# Substitutions in a nanobody against a Tox-SHH domain-containing protein

Target, a bacterial Tox-SHH domain-containing protein or one domain of it: MRKGEINYVHFNKTHKDSLPKPKGDGPNGGRLQSHHGLQQEWVKNNFSQYGYDSKLAPTITVETGKGLPHTIITNAQTARRNERVASGVGKWSTTLQEEMQFMVGDLTKAGFSRDTTSQVLEQQYKMLDKLGVKYERIDY

Starting nanobody: QVQLQESGGGLVQAGGSLRLSCAASGNISNILSRGWYRQAPGKEREFVAGIFSKRINYADSVKGRFTISRDNAKNTVYLQMNSLKPEDTAVYYCAAFDPIDAKRYWGQGTQVTVSS

The predicted pose of the binder on its target:
């Protein structure tokens, strides 16, 4: 955990080398899991031409469980996807800029600091740069 | 919590027009989508029109006849219904989706009746 944060977070350069190993119990009674900043299925559906590999993408290790940060983020992602399906606008039809804004909102709701949220965004910017994807930085 | 209030329903002859309004209040800063559904007697509630973020979608049965729009200053969404048909008769509900709550909120509905 970073100094002054109450939520567990560890920044991984890649998913395949995520830490800790083996993953175990979190400090709040949940389990530690690796989370991609940009949702994997969204990236697969929107970046197929860029050679995306989820195993090489950056992740954060965060805690999953009832009321815990990863579960809060995952529930929000699922609810937005389900609303897109119900409204007929396409399951993965969001833009990159929308997805980065949702990421900020999800992390905020999950209780992460502004500093942590900024670092998650920087992980995504670095990945996007490597893939050659154009984006605008998020102002929040 | 989000509160939604529909208005503008009524009785209209086939071929006529109505404009529905849906004013939103409460914790609305996070609302991601706004839309209209309708429920005819004995049928399931069905999607009519919606704005998800900046995208608009319509049910096939209303395309070209209905237009959804929004006034962000008034926190109000409109459904302009033109060329109304008897099969458009239903209670129309507005809806708003808050991704933070993971919840779709509903108004109480407004009756639209289209006579032959």

Residues are numbered sequentially along each chain, not by an antibody scheme. All structures and binding effects here were computed, not observed.

## The site

The nanobody sat against a helical surface and an adjoining loop. Target Glu83 was central, contacted by binder Ser33 in CDR1, Phe52 in CDR2, and Phe97 and Arg104 in CDR3. CDR2 also reached the target loop around Val89, while CDR3 extended to target Lys109.

## F97N

Binder Phe97 rested against target Ala79, Arg80 and Glu83. The predicted effect of F97N on binding was unfavorable. No reliable pose emerged, but small, polar asparagine probably could not replace the ring's packing.

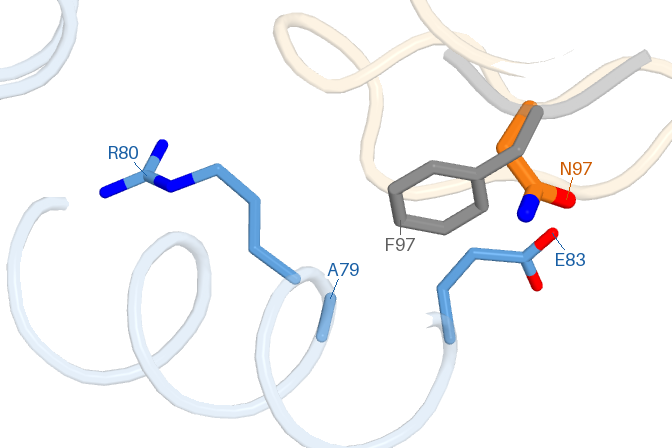
F97N overlaid on the earlier pose, with the old side chain gray, the new one orange, and target Ala79, Arg80 and Glu83 blue. Dashes in these pictures mark polar contacts in a single prediction; the text goes by what most predictions agree on, which may be fewer bonds.

## K54Y

Binder Lys54, in CDR2, only grazed target Glu98. With K54Y, predicted binding went down. The variant could not be placed confidently, and so slight a contact did not explain the loss.

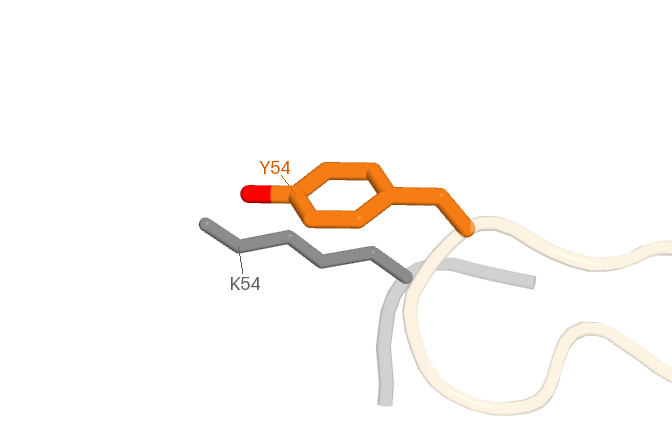
K54Y, with no target residue near enough to draw.

## F97L

Leucine replaced the binder ring lying on target Ala79, Arg80 and Glu83. F97L was expected to grip less firmly than the best design so far. Its pose was uncertain, but hydrophobicity alone seemed insufficient here.

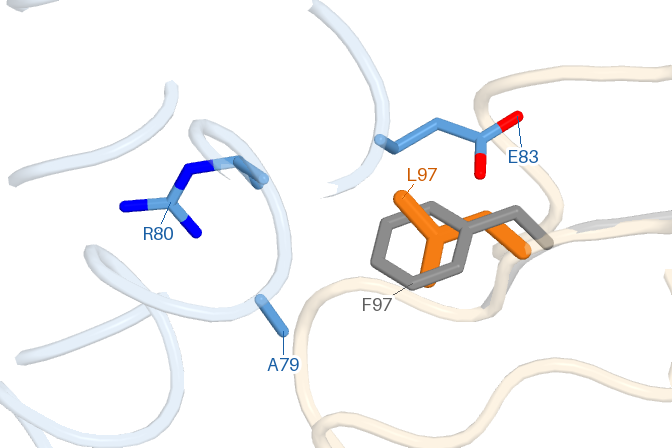
F97L beside target Ala79, Arg80 and Glu83.

## R55H

Binder Arg55, in CDR2, formed a salt bridge with target Glu98 and a hydrogen bond to the backbone of target Ser93. The computed effect of R55H was unfavorable. Its contacts were unresolved; histidine, shorter and mostly neutral, would struggle to keep both interactions.

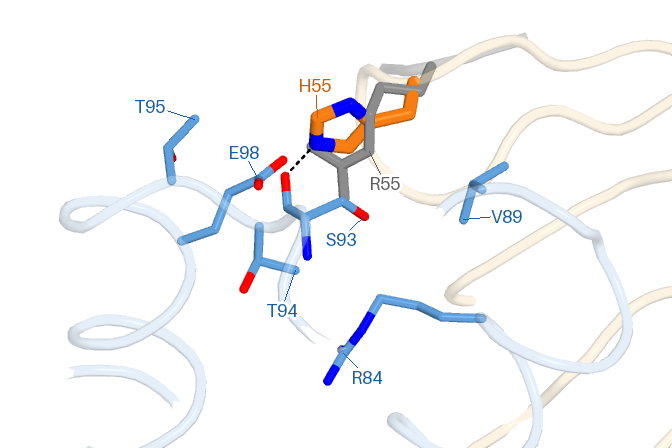
R55H near target Arg84, Ser93 and Glu98.

## P99T

Binder Pro99, in CDR3, leaned on target Arg80. With P99T, predicted binding stayed about level. Threonine only brushed target Arg80 and Phe102, and binder Ile100 lost its packing against target Lys109, suggesting that these contacts contributed little. Proline was retained.

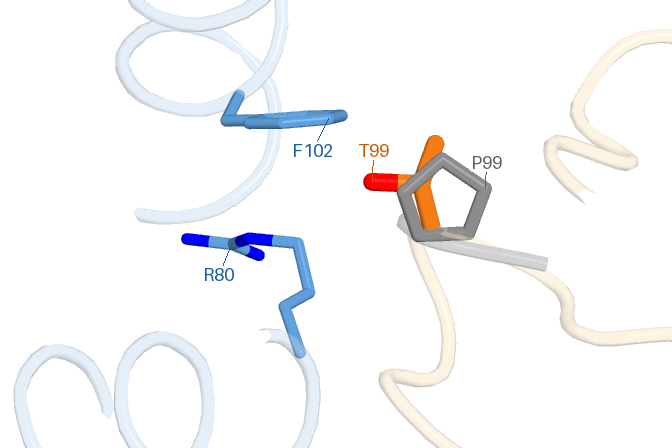
P99T near target Arg80 and Phe102, with the old binder overlaid on the new pose.

## F52D/R55N

Binder Phe52 lay against target Glu83, Arg84 and Val89, while binder Arg55 held target Ser93 and Glu98. F52D/R55N yielded a weaker modelled grip, with no dependable pose. Lost packing, a lost salt bridge or both could have been responsible.

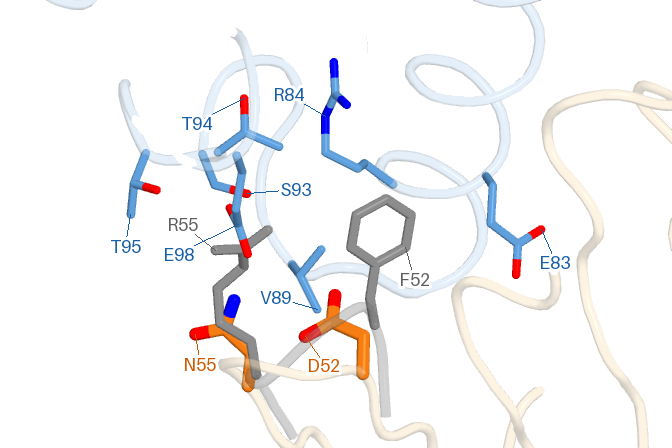
F52D/R55N overlaid on the earlier pose, near target Glu83, Arg84, Val89, Ser93 and Glu98.

## N57P/R104G

Binder Asn57, in CDR2, hydrogen-bonded to the backbone of target Ser87 and touched target Gly88; binder Arg104 paired with target Glu83. The predicted effect of N57P/R104G was unfavorable, and placement was uncertain. Neither new residue could supply those polar contacts, and both alter backbone flexibility, so the cause remained ambiguous.

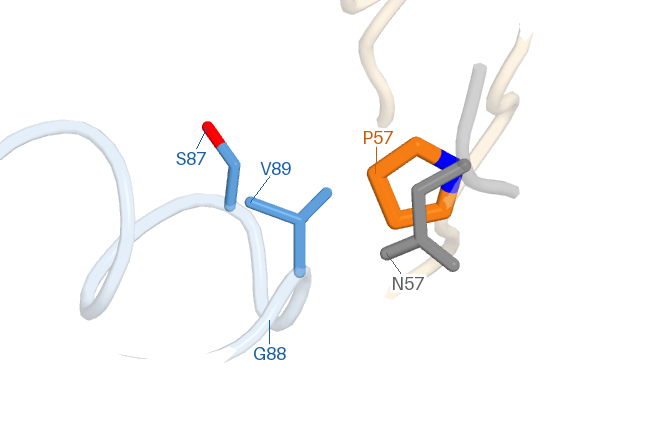
N57P beside target Ser87, Gly88 and Val89.

## F52M

Methionine replaced the binder ring that met target Glu83, Arg84 and Val89. With F52M, computed binding fell. No trustworthy pose resulted, though a flexible chain plausibly covered this patch less well than a flat ring.

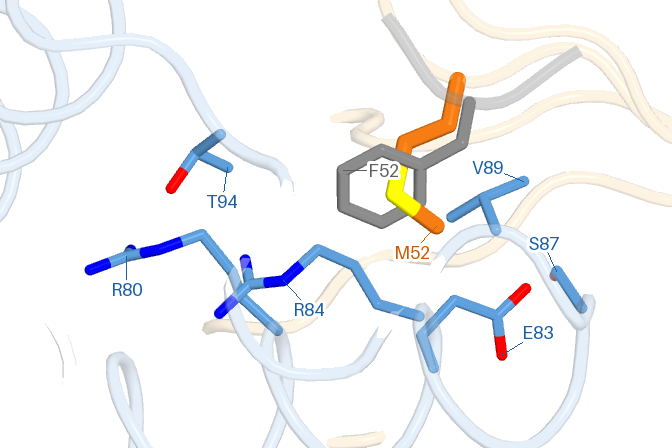
F52M among target residues including Glu83, Arg84 and Val89.

## N57D

Aspartate replaced the binder amide that contacted the target's Ser87 backbone and Gly88. N57D was predicted to hold less firmly. Its pose was unresolved, but aspartate, although similar in shape, cannot donate a hydrogen bond to a backbone carbonyl, which may have mattered.

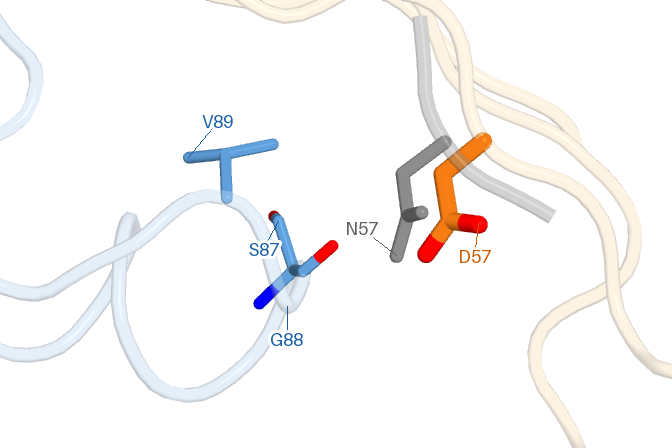
N57D beside target Ser87, Gly88 and Val89.

## R104T

Binder Arg104 made a salt bridge with target Glu83. The modelled effect of R104T was unfavorable. No convincing pose was found; short, neutral threonine presumably forfeited the charge pairing.

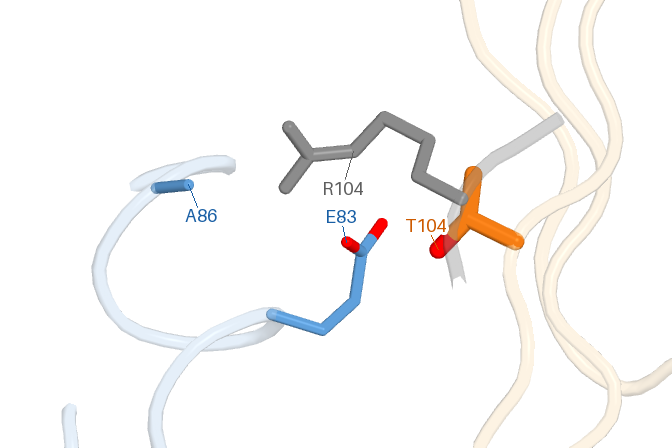
R104T near target Glu83 and Ala86.

## F97D

Aspartate took the place of the binder ring covering target Ala79, Arg80 and Glu83. With F97D, predicted binding dropped. The geometry was uncertain, but lost packing may have been compounded by repulsion from target Glu83.

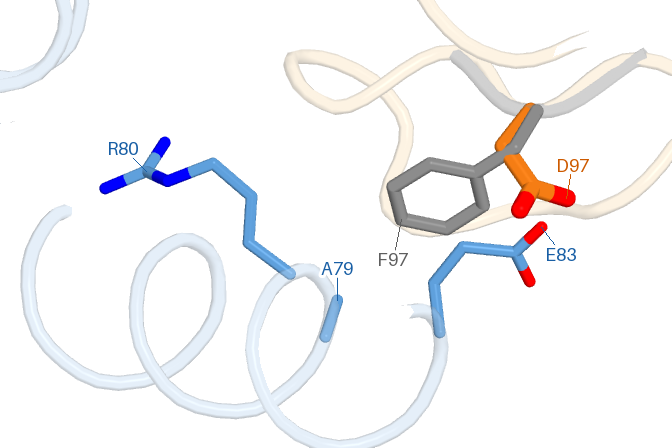
F97D overlaid on the earlier pose, beside target Ala79, Arg80 and Glu83.

## F97K

Lysine brought a positive charge to the same patch, where binder Phe97 touched target Glu83. F97K gave a looser predicted grip and no reliable pose. Since neither charge, an amide nor leucine matched phenylalanine, the ring itself probably mattered.

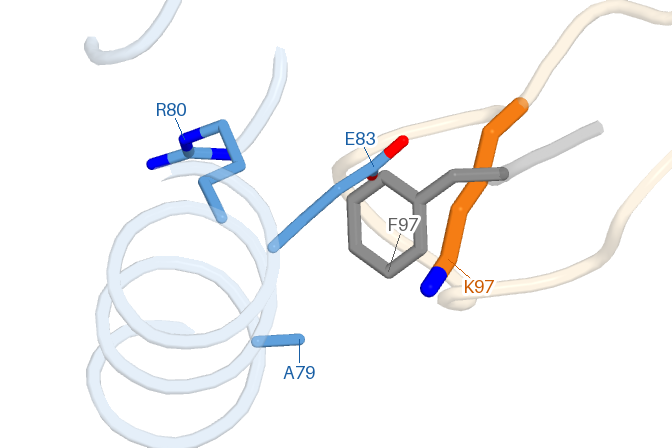
F97K beside target Ala79, Arg80 and Glu83.

## R104K

Lysine replaced the binder arginine paired with target Glu83. The predicted effect of R104K was favorable, and it displaced the starting sequence as the best design so far.

Lys104 kept the salt bridge. Binder Pro99 gained a hydrogen bond from its backbone to target Arg80 and packing against target Phe102, while binder Leu32 lost its packing against target Arg80. Unlike threonine, lysine preserved the charge, and its smaller tip may have let CDR3 settle differently.

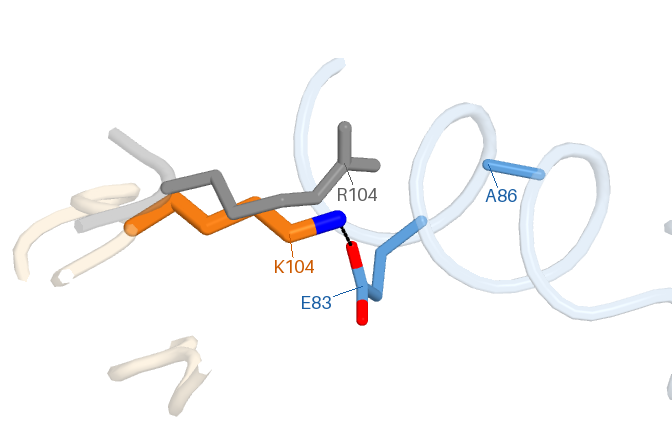
R104K near target Glu83 and Ala86.

## A102E

Binder Ala102, in CDR3, scarcely reached target Ala76 and Ala79. With A102E, predicted binding rose sharply, and the substitution was carried forward alongside R104K.

Glu102 packed against target Asn75, Ala76 and Ala79, hydrogen-bonded to the Ala76 backbone and formed a salt bridge with target Lys109. Binder Leu32 regained target Arg80, while binder Pro99 lost its new contacts and binder Arg55 its bond to target Ser93. The longer, charged side chain probably engaged surface that alanine had left unused.

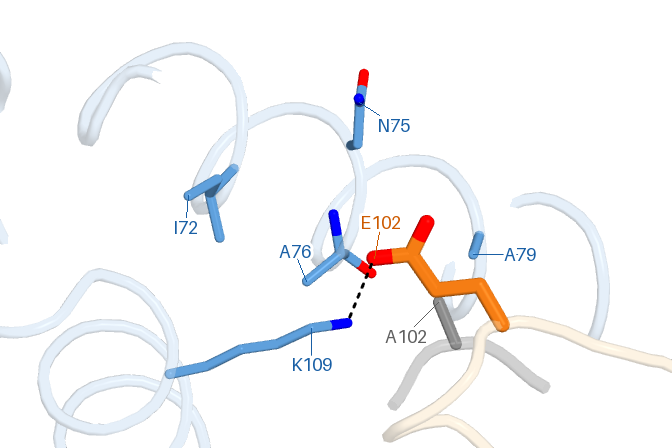
A102E near target Asn75, Ala76, Ala79 and Lys109.

## F52D

This time aspartate was the only substitution, replacing binder Phe52 against target Glu83, Arg84 and Val89. F52D was expected to grip far less firmly than the best design so far. It could not be placed with confidence; removing the ring and adding an acid near target Glu83 were both likely costs.

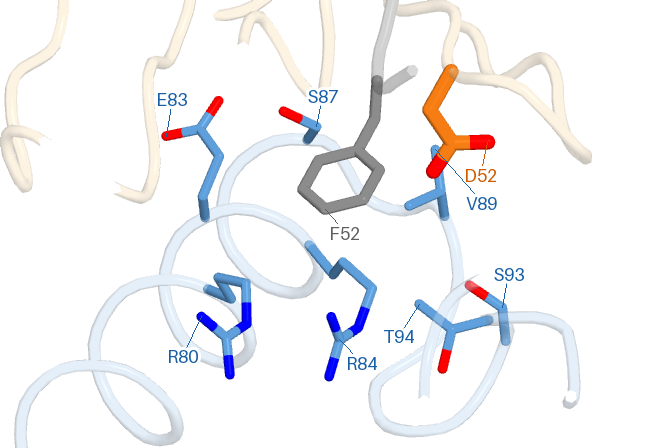
F52D among target residues including Glu83, Arg84 and Val89.

## S33R

Binder Ser33 nestled against target Glu83 and hydrogen-bonded to it. The computed effect of S33R was strongly unfavorable, with no credible pose. Although its charge complemented glutamate, arginine was probably too bulky for this central position.

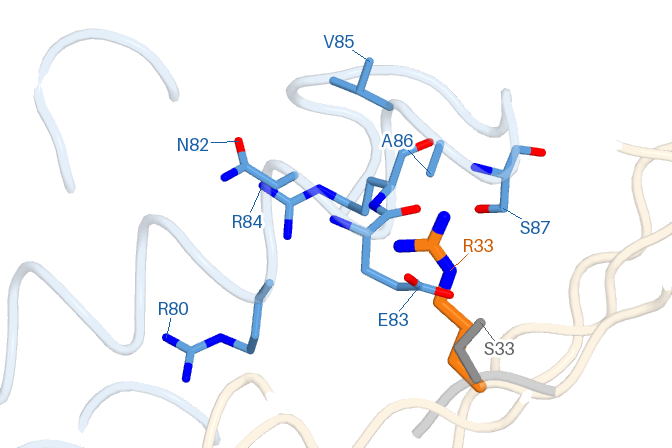
S33R overlaid on the earlier pose, near target Arg80, Glu83, Arg84 and Ser87.

## F52Y/I100Y

Binder Phe52 still covered target Glu83, Arg84 and Val89, and binder Ile100, in CDR3, now made a backbone hydrogen bond to target Lys109. With F52Y/I100Y, predicted binding went up, and both substitutions were kept.

Tyr52 preserved the ring's packing and added a hydrogen bond to target Arg84. Tyr100 lay against target Ala76, Asp106 and Lys109, hydrogen-bonding to the target's Gly105 and Asp106 backbones and the Asp106 side chain. Binder Pro99 gained packing against target Ala76, while binder Glu102 lost its contacts with target Ala76 and Ala79. Tyrosine's combination of ring and hydroxyl plausibly suited both partly polar patches, but neither substitution was tested alone.

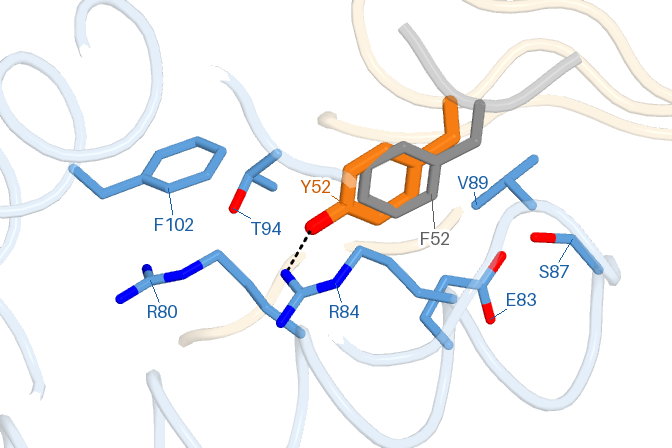
F52Y among target residues including Glu83, Arg84 and Val89.

## The final design: F52Y/I100Y/A102E/R104K

The best design overall: QVQLQESGGGLVQAGGSLRLSCAASGNISNILSRGWYRQAPGKEREFVAGIYSKRINYADSVKGRFTISRDNAKNTVYLQMNSLKPEDTAVYYCAAFDPYDEKKYWGQGTQVTVSS

It was predicted to bind far better than the starting nanobody, and its interface was modelled with confidence.

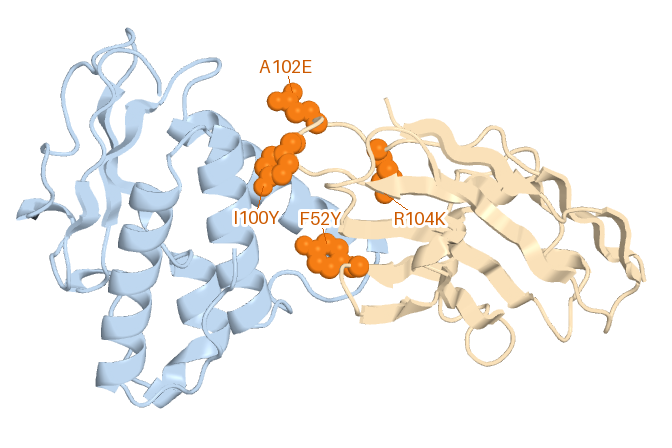
The final complex, with the target pale blue, the binder pale orange and the substituted side chains as orange spheres.

## What this target wanted from a binder

The predictions favored surrounding target Glu83 with a small hydrogen-bonding residue at binder position 33, aromatic rings at 52 and 97, and a positive charge at 104, preferably lysine. In CDR2, they favored keeping Lys54, along with Arg55 for target Glu98 and Asn57 for the target backbone around Ser87.

The largest predicted gain came from glutamate at binder position 102, which in the final model hydrogen-bonded to target Asn75. Tyrosines at 52 and 100 were favored as a pair, adding hydrogen bonds to target Arg84 and around target Asp106. Binder position 99 tolerated threonine without benefit.

The predictions disfavored nonaromatic residues at binder positions 52 and 97, bulky arginine at 33, an acid at 57, and loss of the positive charge at 54, 55 or 104.